# Shaping a nanobody against a GIY-YIG nuclease family protein

The target is a GIY-YIG nuclease family protein from Roseivirga pacifica, or possibly one domain of it.

Target sequence: MFFVYVLVSKVDLSTYVGFTSDLEARLKRHNAGETKSLRSKIPLVIAYYEAYRTQEMAIAREQELKKNRSAKERLFNRIFPNGPFV

The site includes a loop and strand from Val11 to Thr15, helical residues Ser37, Leu38 and Lys41, a helical stretch from Arg69 to Asn77, and a loop from Phe80 to Pro84.

Starting nanobody: QVQLVESGGGLVQAGGSLTLSCVASGRTLSTFGIGWFRQAPGKEREFVAAISVNGASINYADSVKGRFTISRDDAKNTVYLQMNSLKPEETAVYYCAASWSGIDPDDPDEYDYWGQGTQVTVSS

Predicted starting complex, target first:
């Protein structure tokens, strides 16, 4: 299984979209500071994930959420109706 | 959907002050990180200031640090940009922008919604 996930920062409630084959390992690496743009946002939690059977499906969904405002809006309205939270 | 409206622009003498306001319709501003950008004629849009969803992270462009203050009042559904000690080179259209994410607040590509802009003119 391949996952597309949304993180929320405990510091400032900023959000991040990524994909991985291992959610727990990937979250640990984010919280260890391995993603430069997220270092000031640690600690991070997983707020949402979707599971796909192929890597290609997960990559396509991640790109859709990053590039398509309507897709991002529809998801974020559903999972964050009153804004991001931890 | 979400619409942002800036106000408070106008003509001011160099060294003067203005307060810009940004109000949202469609959703409350408490949903978003908010940024201010400006664009002078013939120049690219430039980051000015940003405030996170909960106000815990605030960022300023180096050129405005110590003179500009961004704040939010979620009860009034408004974000403010207080601009002090204004300089003629700060003459521009100022835009309010809203982001679901807020990770790279100085990157305009991180913003999902944009206002129409308000003109600020600083005379020497």
């Amino acid at each position: 299984m391949f996952f597309v996930y949304v993180l929320v920062s405990k510091v400032d409630l900023s959000t991040y979209v990524g994909f991985t084959s291992d959610l727990e390992a990937r979250l640990k690496r984010h919280n260890a500071g391995e993603t430069k743009s997220l270092r000031s946002k640690i600690p991070l939690v997983i707020a949402y994930y979707e599971a796909y059977r192929t890597q290609e499906m997960a990559i396509a969904r991640e790109q859709e959420l990053k590039k398509n405002r309507s897709a991002k809006e529809r998801l974020f309205n559903r999972i964050f109706p009153n804004g991001p939270f931890v | 959907q979400v619409q942002l409206v800036e106000s408070g622009g106008g003509l001011v003498q160099a060294g003067g002050s203005l307060t810009l306001s940004c109000v949202a319709s469609g959703r409350t501003l408490s949903t978003f990180g908010i940024g201010w950008f400006r664009q002078a004629p013939g120049k690219e849009r430039e980051f000015v200031a940003a405030i996170s969803v909960n106000g815990a992270s605030i960022n300023y462009a180096d050129s405005v640090k110590g003179r500009f203050t961004i704040s939010r009042d979620d009860a009034k559904n408004t974000v403010y940009l207080q601009m002090n000690s204004l300089k003629p080179e700060e003459t521009a259209v100022y835009y309010c922008a809203a982001s679901w994410s807020g990770i790279d607040p100085d990157d305009p590509d991180e913003y999902d919604y944009w206002g129409q802009g308000t003109q600020v003119t600083v005379s020497s």

Numbering is sequential along each chain, and the nanobody's binding loops are CDR1, CDR2 and CDR3. Every structure and outcome here is computed, and none is measured.

## Round 1

How do R27K, V53I, S101M and D112S together affect binding? Very negatively, the prediction says. The original residues hydrogen-bond to target Asn77, Pro81, Thr15 and Arg69 and lie against Leu13. The variant cannot be placed reliably, and no single edit can be blamed.

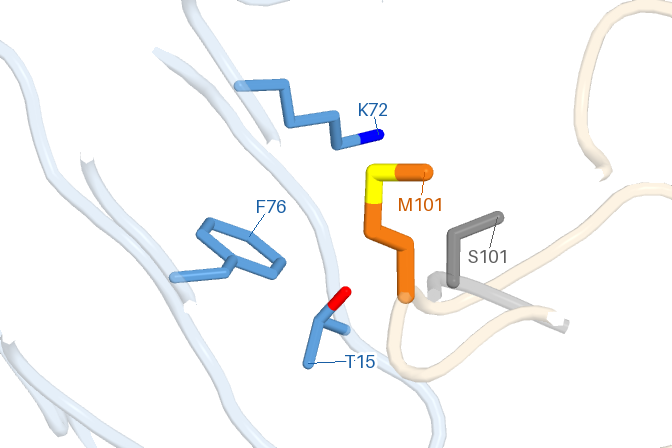
S101M near target Thr15, Lys72 and Phe76, with the old side chain gray, the new one orange and target residues blue. Throughout, dashed lines are the polar contacts of just the one model drawn; the discussion ignores those that don't recur across predictions.

## Round 2

True or false: does N54T weaken binding? True, predicted binding is far weaker. In CDR2, Asn54 hydrogen-bonds to the backbone of target Val11 and nestles against Asp12 and Leu13. Threonine gives no dependable model, perhaps because its shorter, branched side chain cannot reproduce that bond.

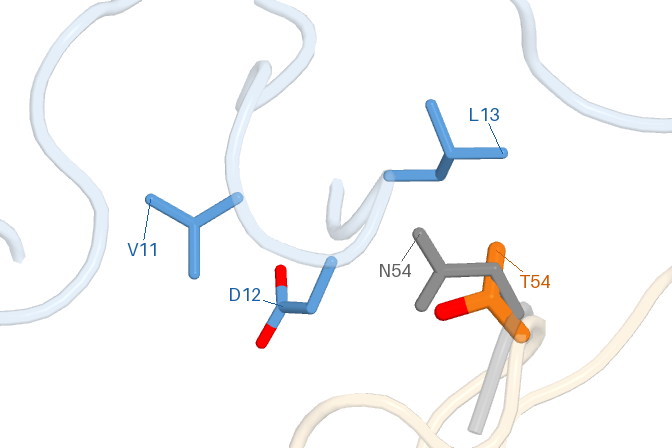
N54T beside target Val11, Asp12 and Leu13.

## Round 3

If we make N54A, do we lose affinity? Yes, computed affinity falls sharply, and the binding position is again uncertain. Alanine is unlikely to crowd anything, so loss of the asparagine amide is the simplest explanation for both results.

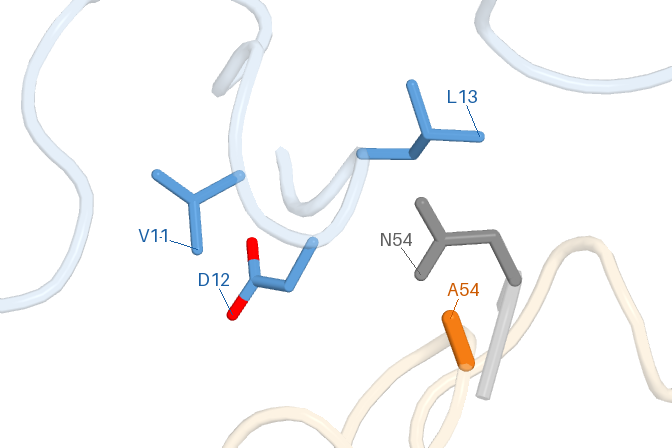
N54A beside target Val11, Asp12 and Leu13.

## Round 4

Does A56V make the nanobody less sticky toward the target? No, it is predicted to be about equally sticky. Ala56 in CDR2 rests against target Asp12, and valine also reaches Val11. The added contact brings no clear benefit, so the starting design stays.

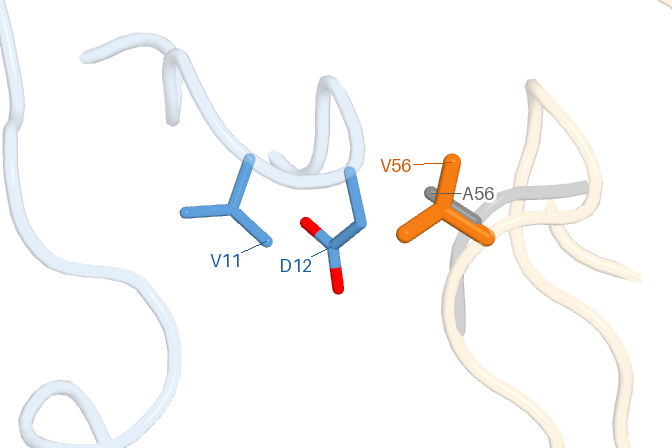
A56V next to target Val11 and Asp12.

## Round 5

Following W100L, how does binding compare with the best design so far? It is predicted to be worse. Like tryptophan, leucine at this CDR3 position lies against target Lys72, Glu73 and Phe76 and bonds through its backbone to Thr15. However, binder Arg27 loses its hydrogen bond to target Pro81. A broad aromatic ring may seat the nanobody better.

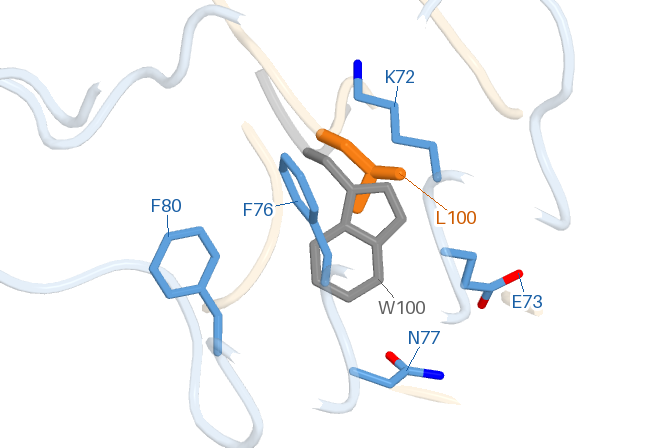
W100L among target Lys72, Glu73, Phe76, Asn77 and Phe80.

## Round 6

What is the impact of A56I, S57Q and D112G? Strongly negative, by prediction. Binder Ala56 and Ser57 originally meet target Asp12, while the backbone of binder Asp112 bonds to target Arg69. Crowding in CDR2 or a looser CDR3 could be responsible, but no trustworthy structure emerges to tell.

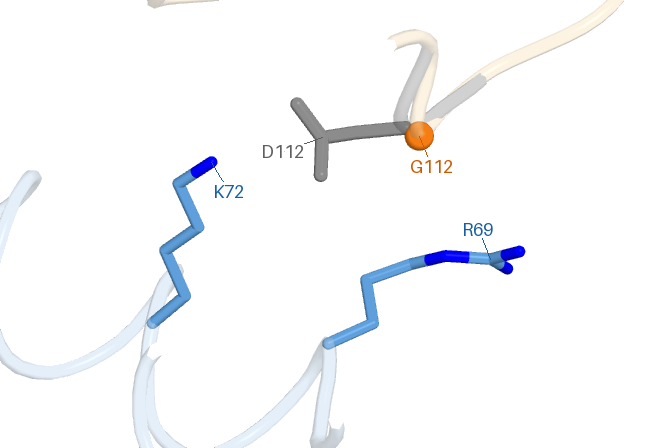
D112G overlaid on the earlier design's pose, near target Arg69 and Lys72.

## Round 7

Is it true that G33A makes a weaker binder? No, it is predicted to make a stronger one. Neither residue at this CDR1 position steadily touches the target. Elsewhere, binder Gly102 loses its bond to target Lys41, and binder Ile103 leaves target Thr15. The contacts do not explain the gain, though alanine may stiffen the loop. G33A is carried forward.

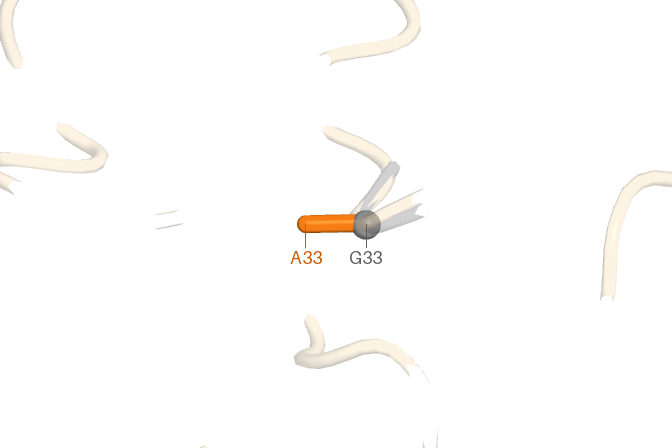
G33A, with no target residue close enough to draw.

## Round 8

Do T31H, S57D, S101G and D112N cost affinity? Yes, a large loss is predicted, with no reliable placement. Beforehand, binder Thr31 touches target Gly83, binder Ser57 and Ser101 bond to target Asp12 and Thr15 respectively, and binder Asp112 makes only glancing contact. An aspartate facing target Asp12 may be repelled, but that edit is not tested alone.

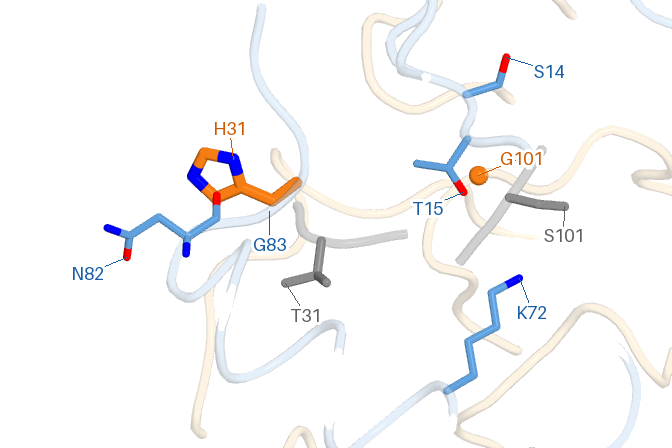
T31H and S101G with target Ser14, Thr15, Lys72, Asn82 and Gly83.

## Round 9

With A33G, S57R and G102F, is the nanobody less sticky? Yes, far less in the model. Binder Arg57 reaches the backbone of target Ser40 but lacks serine's hydrogen bond to Asp12. Binder Phe102 bonds to target Lys41 through its backbone, which needs no ring. The lost bond and the reversal of G33A may both contribute.

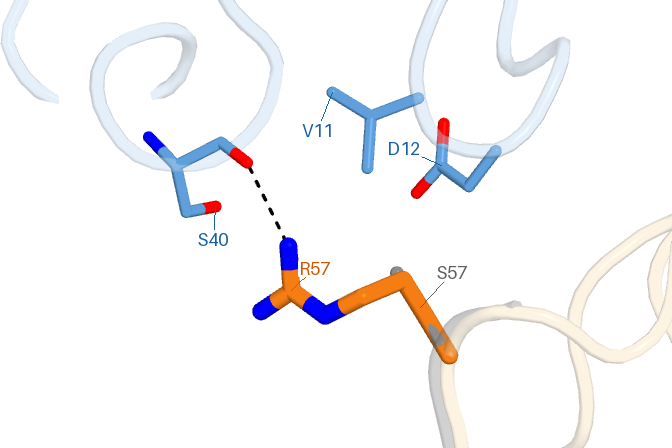
S57R near target Val11, Asp12 and Ser40.

## Round 10

How does a variant with T31R, V53A, G102F and I103V compare with the best design so far? It is expected to bind far worse. Binder Arg31 gains hydrogen bonds to target Asn77 and Phe80, and the binder's Phe102 backbone to target Ser14 and Lys41. Yet V53A gives up target Leu13, and I103V trades target Ser14 and Lys41 for Tyr16 and Ser37. New bonds may not repay disturbed packing.

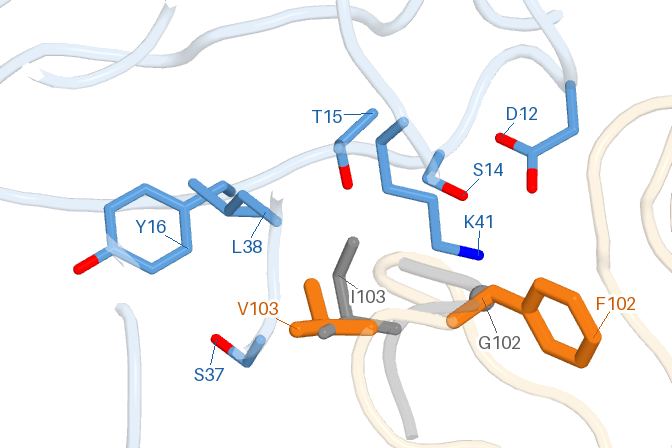
I103V and G102F with target residues including Ser14, Tyr16, Ser37, Leu38 and Lys41.

## Round 11

What do T31R, S52G, N54S and S101D do to binding? They are predicted to harm it greatly, leaving no credible arrangement to inspect. The replaced residues contact target Gly83, Val11 to Leu13, and Thr15. Losing binder Asn54 could be enough, judging from rounds 2 and 3.

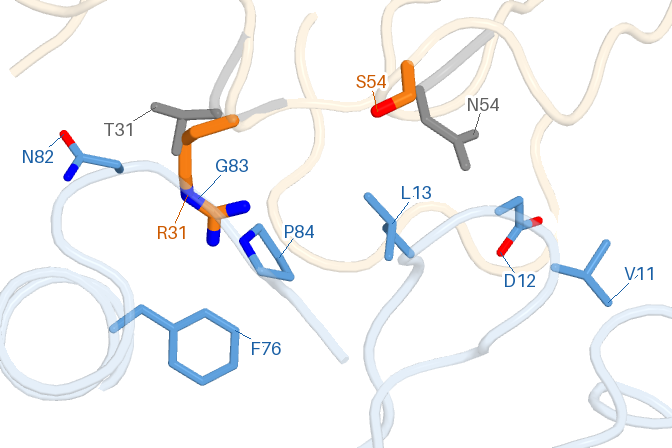
T31R and N54S with target residues including Val11 to Leu13 and Asn82 to Pro84.

## Round 12

True or false: do A33G, S57R, S99D and G102F weaken binding? True, by a wide computed margin. Binder position 99 has no stable target contact before or after. As in round 9, binder Arg57 lacks the hydrogen bond to target Asp12. Binder Ile103 also slips off target Ser14 and Leu38, suggesting a poorer CDR3 fit.

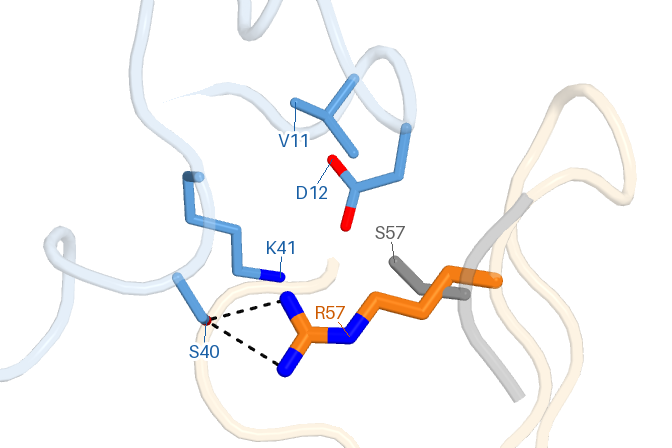
S57R with target Val11, Asp12, Ser40 and Lys41.

## Round 13

If we make R27K alone, do we lose affinity? No, predicted affinity is about the same. Lysine in CDR1 keeps the positive charge and the bonds to target Asn77 and Pro81. The bond to target Phe80 goes, while binder Val53 picks up target Pro84. The edit is not adopted in this round.

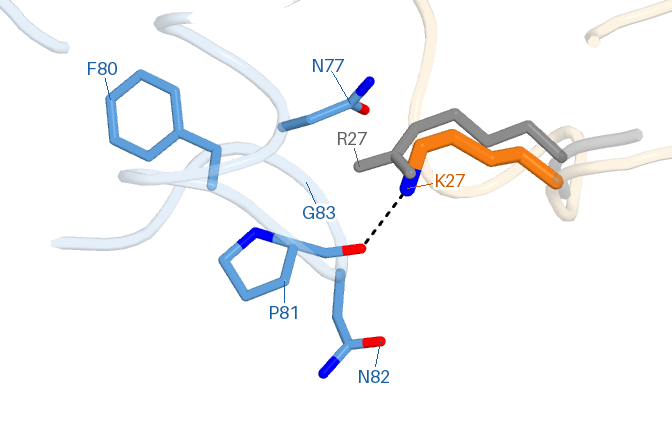
R27K beside target Asn77 and Phe80 to Gly83.

## Round 14

Do V53A, A56R and G102W make the nanobody less sticky? Yes, much less by prediction. The two CDR2 positions give up their packing against target Leu13 and Asp12. Binder Trp102 makes a backbone bond to target Lys41, but binder Ser101 loses its backbone pairing with target Thr15. The bulky ring may displace CDR3, though its effect is not isolated.

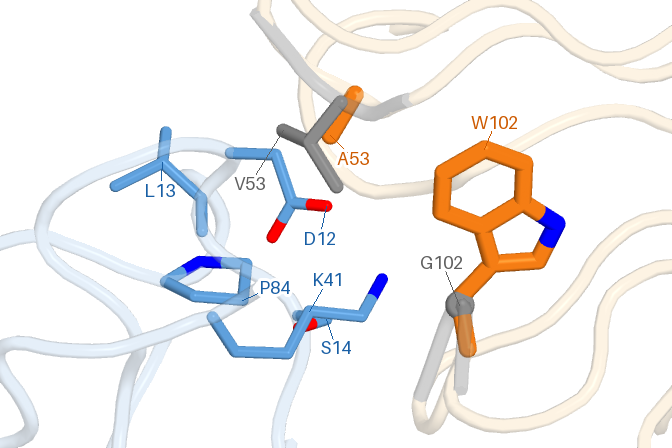
G102W and V53A with target Asp12, Leu13, Ser14, Lys41 and Pro84.

## Round 15

After R27K, W100Y and D104N, how does binding compare with the best design so far? It is predicted to be better. Binder Tyr100 keeps tryptophan's contacts, consistent with an aromatic ring suiting target Phe76 and its neighbors. Binder Lys27 bonds only to target Asn77, and position 104 still just grazes target Ser37.

Target Thr15 gains another hydrogen bond from binder Ser101 and packing from binder Ile103, while binder Val53 reaches target Pro84. A snugger CDR3 may explain the gain, but no single edit can claim it. All three are carried forward.

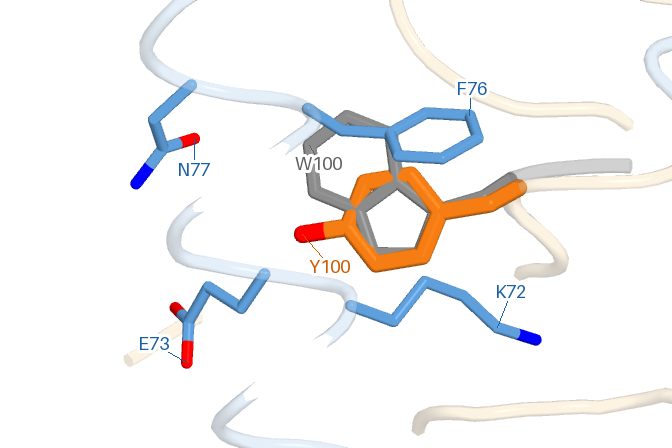
W100Y against target Lys72, Glu73, Phe76 and Asn77.

## Round 16

How would you describe the impact of L29I, S30R, T31S and I34M? Positive, according to the prediction. In CDR1, positions 29 and 34 make no lasting target contact, and position 30 skims target Asn82 to Pro84 before and after. Binder Ser31 only brushes target Gly83, where threonine packed. These contacts leave the gain unexplained, although loop shape may matter. All four edits are kept.

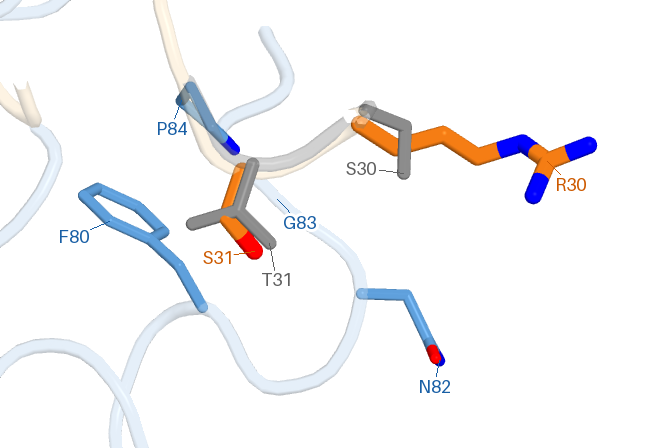
T31S and S30R near target Phe80, Asn82, Gly83 and Pro84.

## Round 17

Is it true that S52K, N54Q, S101D and I103A weaken binding? Yes, modelled binding is far weaker, and no reliable complex emerges. The edits alter both the CDR2 contacts around target Asp12 and the CDR3 contacts around target Thr15 and Leu38. Losing the Asn54 geometry or the bulk of binder Ile103 could each contribute.

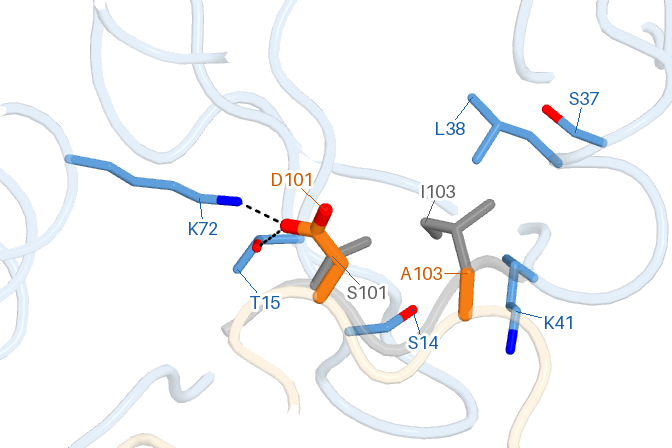
I103A and S101D with target Ser14, Thr15, Ser37, Leu38, Lys41 and Lys72.

## What this target wants

The best design overall comes from round 16 and is predicted to bind far better than the start. It carries R27K, L29I, S30R, T31S, G33A, I34M, W100Y and D104N.

Final sequence: QVQLVESGGGLVQAGGSLTLSCVASGKTIRSFAMGWFRQAPGKEREFVAAISVNGASINYADSVKGRFTISRDDAKNTVYLQMNSLKPEETAVYYCAASYSGINPDDPDEYDYWGQGTQVTVSS

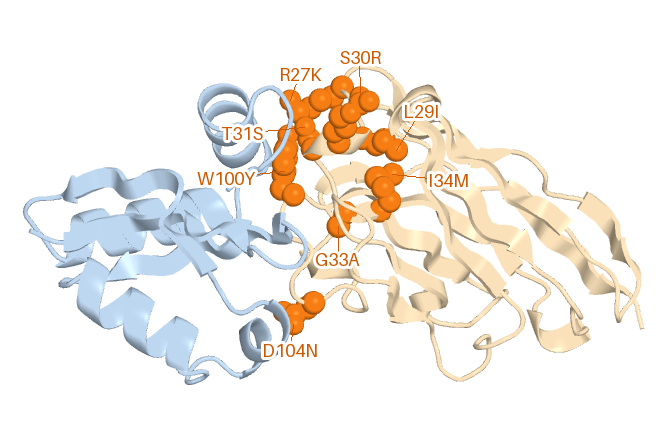
The final complex, with the target pale blue, the binder pale orange and side chains that differ from the start as orange spheres.

In CDR2, the predictions favor asparagine at 54, bonded to the backbone of target Val11. Less directly, combined edits support small polar serines at 52 and 57 around target Asp12, and valine at 53 against target Leu13 and Pro84.

In CDR3, they favor an aromatic residue at 100 against target Lys72, Glu73 and Phe76. Binder Ser101 and Gly102 hydrogen-bond along the target strand, and the hydrophobic Ile103 bridges that strand and target Leu38. Binder Asp112 forms a salt bridge with target Lys72, and binder Tyr113 bonds to target Glu73.

In CDR1, they favor alanine over glycine at 33 and the round 16 edits as a group, while either lysine or arginine at 27 can bond to target Asn77.

The predictions argue most clearly against replacing binder Asn54, and also against leucine at 100. Large or charged residues at 57, rings at 102, replacements at 101 and smaller residues at 53 or 103 deserve caution, although they fare poorly only in combinations that do not isolate them.